The antibody Fv covers a patch of a DUF1653 domain-containing protein from Veillonellaceae, where strands bearing hydrophobic side chains meet a loop of tyrosine, glycine and threonine residues. All structures and binding changes here are computed predictions, and none has been measured.

Target sequence: MKLQKNIRGENMEREMPKAGEVWRHFKGNCYLIIAAARHTETGEMYVVYKALYGTYEDYLRPLDMFMSEVDRVKYPDVKQKYRFEKTEKEE

Starting Fv: VH: QVQLVQSGAEVKKPGASVKVSCKASGYTFTDAAIHWVRQAPGQGLEWMGYIKADSGNTKYAQNFQDRVTMTRDTSISTAYMELSRLRSDDTAVYYCARIPNKMSSGGLKVYWGQGTTVTVSS VL: DIVMSQSPSSLSASVGDRVTITCKSSQSDPLAFLIKYVIAWYQQKPGKSPKLLIYWGSRRASGVPDRFSGSGSGTDFTLTISSLQPEDFATYYCQQSFRGHTFGQGTKLEIK

The predicted pose of the binder on its target:
């Protein structure tokens, strides 16, 4: 939904997670996107996603946090730019 | 080497309870969920529930919700499954299985205990 | 919970055959298309614990020969053995982990 062109800035919003996509957390674990929804009281968007490990539980997180960049101070050696990145290929 | 060692076979009468243990080794016990699965003689696999080793949080299959309790003791890396009000159709092999919270370089590595035979007869 | 219906219940085949085993989920709501990502396949030999073959619908577990493959769409999921070997005679189970963690009833694969 939200697209931001890279005009003189490097802050580009990626496309919203869509149901059925698999996204990788920077620590290596994968999650299946179930839905995006709006919090009725705050108006904030949330992403619902399922762990593809352990208990296969569902989690939710504010969209802004889900789409945010890795904290480079806390994790200086992580190669992935964003906390969650969509996987490009399923085989 | 990941290993799940279960307690020995049990013979019970209807109405009794059984508690099966599953001792884990070779990994950090709190980094996984322990699932319990049973198999009656000549039958398929039936999922009973899980326990999260770190929190102790459980989820039970609907058919067992009234009779099953899953616990763990992190100090001895052991999970337990207790089934109460036993009936003859609870005769089965009971398995524990470990599903890790995180992927390894070799993917998702699931390990099973050897199984515990529980016989319920009058 | 979601019911998984496996077919066939049993199957006779020869070494070298291509074998297909099918699971069908009872779930038909708009989110049913997501179930394929949480399908696992297990192999069990008599007197032994189950062994994971396939997870996430199509990923082979470590040490599983490449003759095993998983696929699916909608509510229909398949395990295929491309060239059956003598050690593949076993019972096979699918499992869904979308809502609950239910197994199919099993498919016994026997030598012809």

Numbering is sequential along each chain, with no antibody scheme applied. Antibody residues are marked heavy or light, and unmarked residues belong to the target.

The first design combines heavy Pro100Leu, light Leu34Val and light Ser97Arg, and ranks about level with the start. In CDR-H3, heavy Leu100 loses the proline's backbone hydrogen bond to Gly54. In CDR-L1, the shorter light Val34 shifts from Ile34 to Gly20 and Leu32, while light Arg97 in CDR-L3 stays against Tyr56. Hydrogen bonds to the backbone of Leu52 and Thr55 also disappear, perhaps offset by new CDR-L1 packing. The start remains the working design.

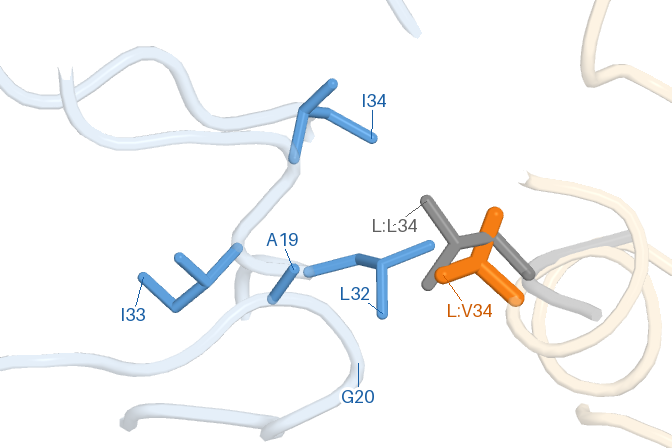
Light Leu34Val near Gly20, Leu32 and Ile34, with the old side chain gray, the new one orange and target residues blue. Each close-up shows one of several predicted models, with close polar atoms joined by dashes; the text goes by what most predictions agree on, which may be fewer bonds.

With heavy Tyr50Glu and heavy Lys52Arg in CDR-H2, predicted affinity holds steady. The glutamate rests against Thr55 as the tyrosine does. The arginine preserves the salt bridge to Glu57 and trades Thr55 packing for a hydrogen bond to Tyr59, so either positive side chain seems to serve. Neither edit is kept.

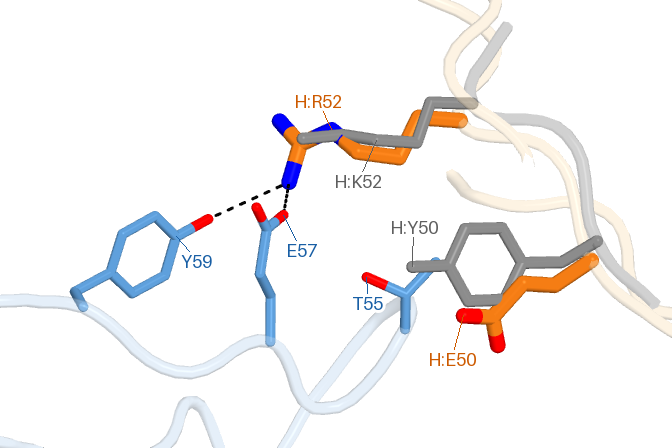
Heavy Lys52Arg and heavy Tyr50Glu beside Thr55, Glu57 and Tyr59.

Heavy Asn101Asp with light Tyr37Asn is expected to leave affinity much the same. In CDR-H3, the aspartate stays on Tyr53 and adds a hydrogen bond from its backbone to Asn29. In CDR-L1, the smaller asparagine retains Leu32 but lets go of Gly20. Gain and loss may cancel, and the pair is dropped.

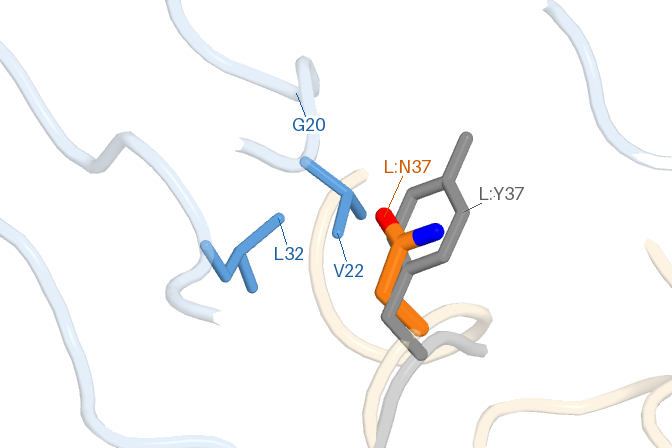
Light Tyr37Asn with Gly20, Val22 and Leu32.

Light Lys36Pro, in CDR-L1, ranks about the same and is not adopted. Neither side chain has a lasting contact with the target. The neighbouring light Tyr37 gains a hydrogen bond to the Gly20 backbone, without evident benefit.

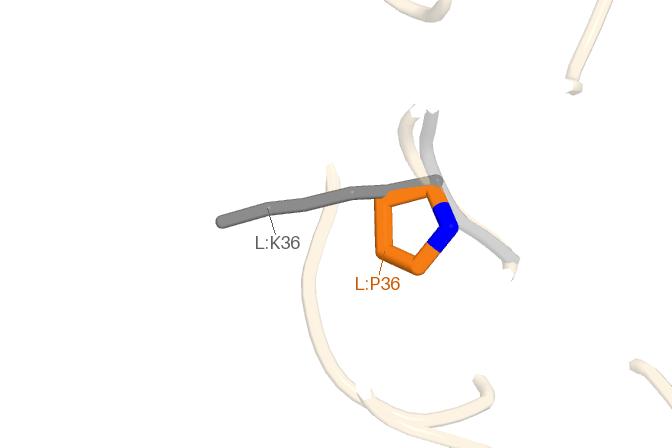
Light Lys36Pro, with no target residue near enough to draw.

Heavy Ile99Thr leaves predicted affinity essentially unchanged. This CDR-H3 isoleucine lies against Tyr53 and Gly54, whereas threonine contacts only Gly54, hydrogen bonding to its backbone. The polar contact may just repay the lost packing. The working design keeps isoleucine.

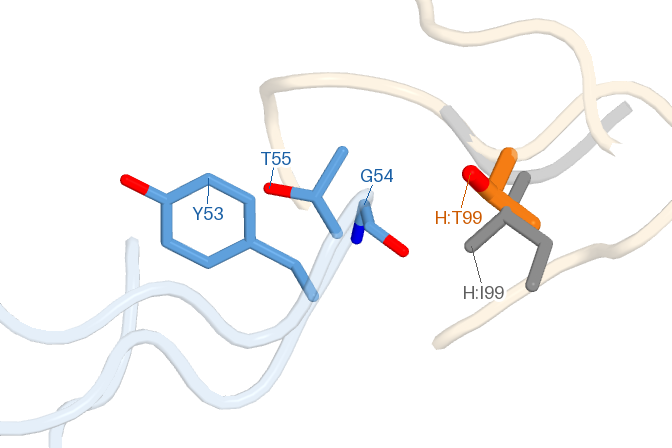
Heavy Ile99Thr beside Tyr53, Gly54 and Thr55.

Further along CDR-H3, heavy Lys102His makes no real difference to the ranking. Lysine only grazes Asn29, while histidine hydrogen bonds to it. A surface hydrogen bond competes with water, which could explain the lack of gain. The edit is set aside.

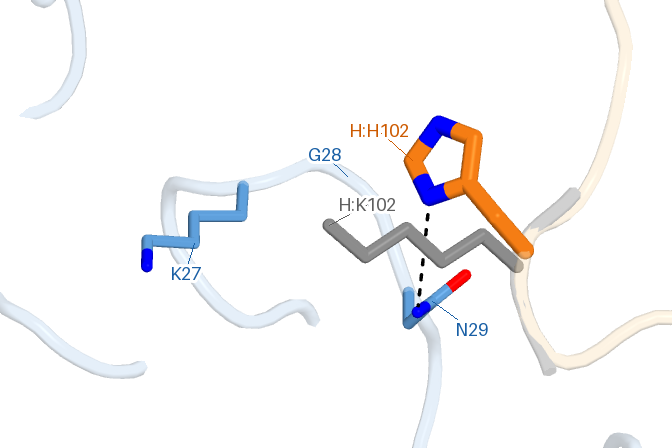
Heavy Lys102His near Lys27, Gly28 and Asn29.

With heavy Lys52His and light His101Ile, predicted affinity falls. Heavy His52 still touches Thr55, but this shorter, mostly neutral side chain loses the Glu57 salt bridge. In CDR-L3, light Ile101 stays on Tyr56 but cannot replace the histidine's hydrogen bond to the Thr55 backbone. Light Val38 and light Phe98 also lose packing, although heavy Tyr50 picks up Glu57. The missing polar contacts are a plausible cause, but neither edit is tested alone. Both are rejected.

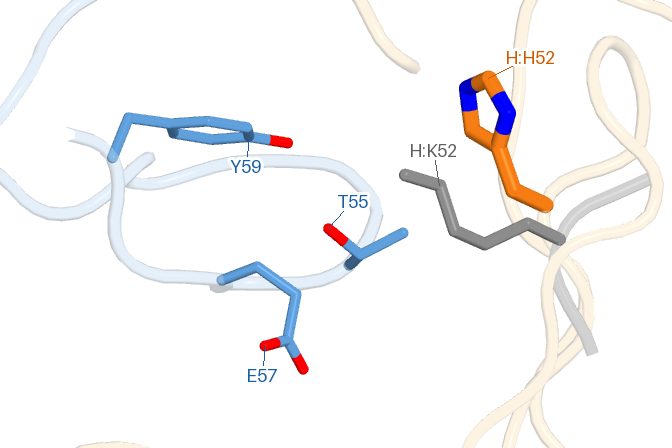
Heavy Lys52His with Thr55, Glu57 and Tyr59.

Light Tyr37Trp is expected to enhance affinity. Where the CDR-L1 tyrosine covers Gly20 and Leu32, tryptophan spans Val22, Leu32 and Leu52, and light Phe33 takes over Gly20. The broad indole probably buries this hydrophobic patch more fully. Since asparagine is tolerated here in an earlier pair, tyrosine may be making little use of the patch. This becomes the working design.

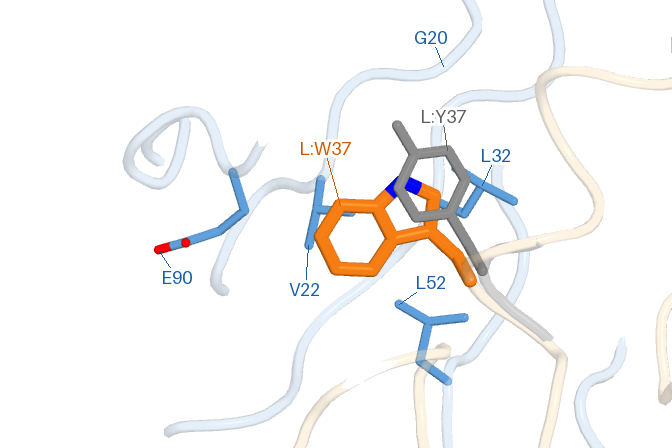
Light Tyr37Trp among Gly20, Val22, Leu32 and Leu52.

Heavy Met103Thr ranks alongside the new working design and is not retained. Both residues hydrogen bond to Asn29 through the CDR-H3 backbone, a contact that does not appear to need methionine's long side chain.

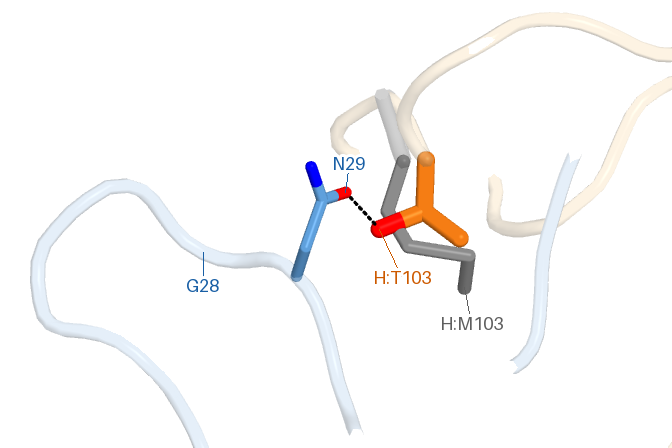
Heavy Met103Thr beside Gly28 and Asn29.

Heavy Ser55Asn in CDR-H2 and light Lys36Ser in CDR-L1 leave predicted affinity about where it is. Neither position engages the target consistently before or after, which fits the result. Both edits are discarded.

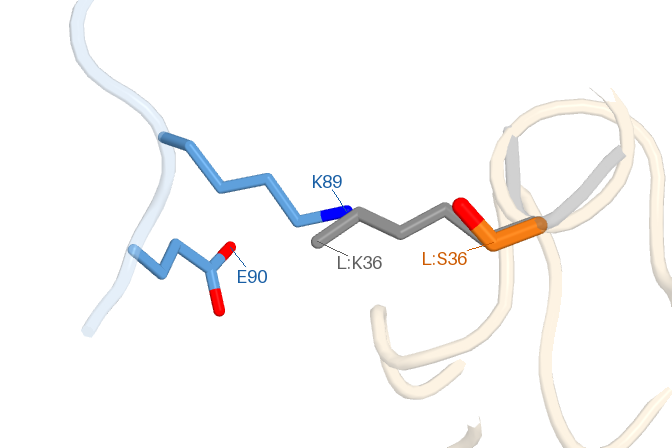
Light Lys36Ser with Lys89 and Glu90.

Light Val38Leu plus light Phe98Trp also ranks about level. The CDR-L1 leucine extends beyond Tyr56 to Lys50 and Leu52. The CDR-L3 tryptophan keeps the packing and backbone hydrogen bond with Lys50 and adds Ile34. However, heavy Met103 loses its hydrogen bond to Asn29, and light His101 its bond to Thr55, so the extra bulk may cost as much as it gains. The pair is not carried forward.

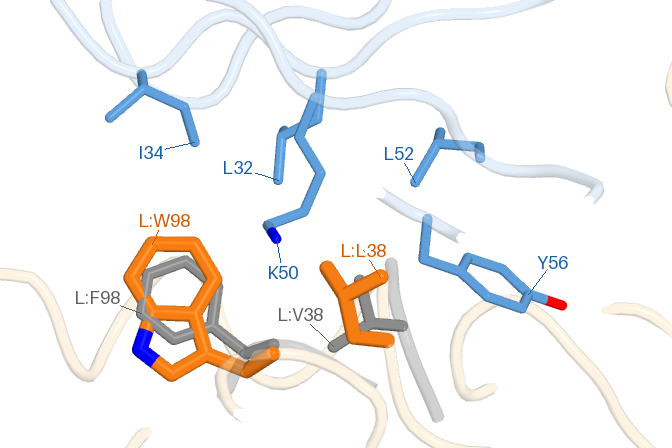
Light Val38Leu and light Phe98Trp near Ile34, Lys50, Leu52 and Tyr56.

Heavy Ile99Thr, now in the presence of light Trp37, again has no appreciable effect on predicted affinity. Threonine keeps the Gly54 packing and adds a hydrogen bond to that backbone, while heavy Ala33 and heavy Asn101 slip off Gly54 and Tyr53, respectively. It looks like another even trade, and the working design stands.

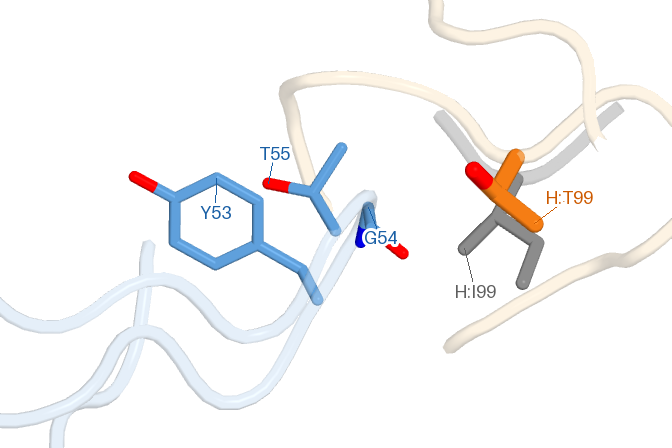
Heavy Ile99Thr against Tyr53, Gly54 and Thr55.

Heavy Ile99Ser together with heavy Met103Asn ranks better. Serine maintains contact with Gly54, while asparagine gives up the backbone bond to Asn29. Heavy Lys102 now hydrogen bonds to the Gly28 backbone, and light His101 settles against Thr55. Meanwhile, heavy His35 loses its bond to Gly54, and heavy Ala33 and heavy Lys52 lose some packing. These contacts do not clearly explain the gain, though CDR-H3 may sit more comfortably. Both edits enter the working design, with their contributions unresolved.

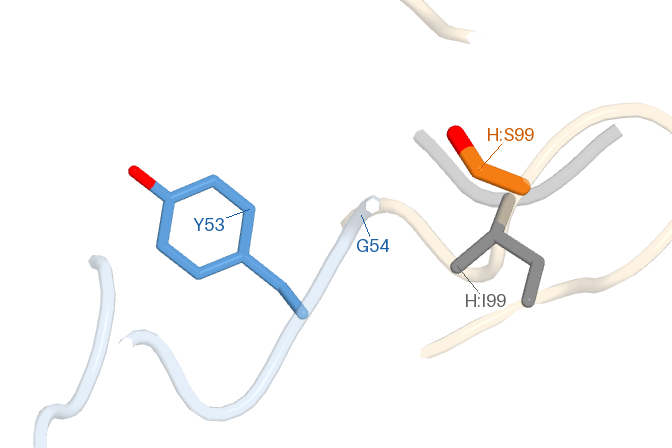
Heavy Ile99Ser next to Tyr53 and Gly54.

The combination of heavy His35Leu, heavy Asn101Asp and heavy Lys102His is expected to reduce affinity. Heavy Leu35 in CDR-H1 and heavy Asp101 lose what are only glancing contacts around Gly54. Heavy His102 lies against Asn29 and Tyr53, giving up lysine's hold on Gly28. That loss could matter, since the same edit is neutral earlier, when lysine has no such bond. Removing heavy His35 could also be responsible. None of these edits is kept.

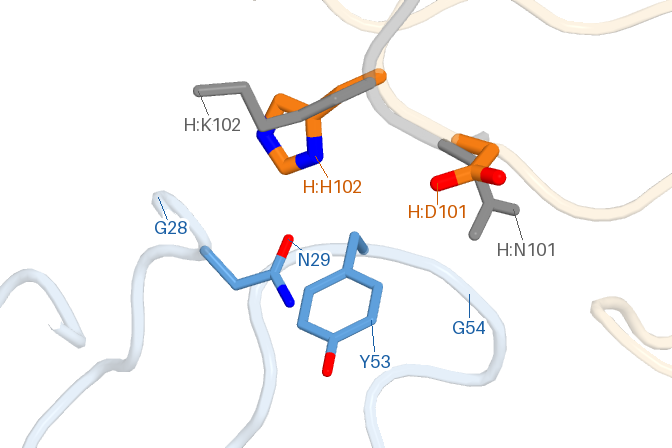
Heavy Lys102His and heavy Asn101Asp with Gly28, Asn29, Tyr53 and Gly54.

With heavy Ser99Gly, heavy Lys102Arg and light Phe98Trp, predicted affinity rises. Glycine only brushes Gly54, but heavy His35 regains its hydrogen bond there and heavy Pro100 meets Tyr56, suggesting that removing the side chain lets the target loop seat better. Arginine stays on Gly28 and Asn29 while moving the hydrogen bond to the Lys27 backbone. Light Trp98 again adds Ile34 to the Lys50 contacts, though its earlier pairing is neutral. No single edit can claim the gain, and all are kept.

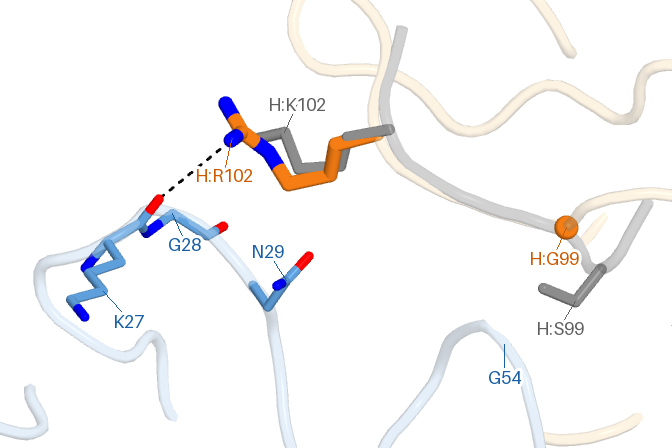
Heavy Lys102Arg and heavy Ser99Gly near Lys27, Gly28, Asn29 and Gly54.

This is the best design overall, and it ranks far better than the start. It carries heavy Ile99Gly, heavy Lys102Arg, heavy Met103Asn, light Tyr37Trp and light Phe98Trp.

Final Fv: VH: QVQLVQSGAEVKKPGASVKVSCKASGYTFTDAAIHWVRQAPGQGLEWMGYIKADSGNTKYAQNFQDRVTMTRDTSISTAYMELSRLRSDDTAVYYCARGPNRNSSGGLKVYWGQGTTVTVSS VL: DIVMSQSPSSLSASVGDRVTITCKSSQSDPLAFLIKWVIAWYQQKPGKSPKLLIYWGSRRASGVPDRFSGSGSGTDFTLTISSLQPEDFATYYCQQSWRGHTFGQGTKLEIK

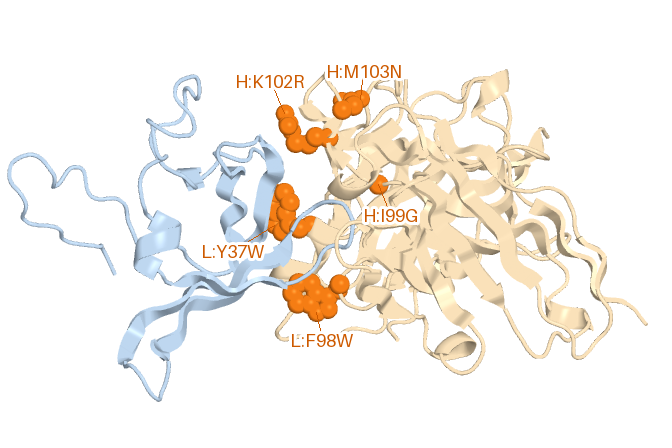
The final complex, with the target pale blue, the binder pale orange and side chains that differ from the start as orange spheres.

Against this target, the predictions favor broad aromatic side chains over the hydrophobic strands. Light Trp37 on Val22, Leu32 and Leu52 is the clearest case, as the only gain traced to a single edit. Light Trp56 in CDR-L2 covers Cys30 and Leu52, and light Trp98 covers Ile34 and Lys50.

Along the Gly54 to Glu57 loop, they favor hydrogen bonds to the target backbone from heavy His35, heavy Pro100 and light His101, plus a long, positive side chain at heavy position 52 for Glu57. A very small residue at heavy position 99 and lysine or arginine at heavy position 102, facing Lys27 to Asn29, also look favorable, though that evidence comes from combined edits.

The combinations to avoid replace those long, positive side chains with histidine while making an interface histidine aliphatic. Little is expected from editing positions that miss the target, or from adding a hydrogen bond at the expense of packing.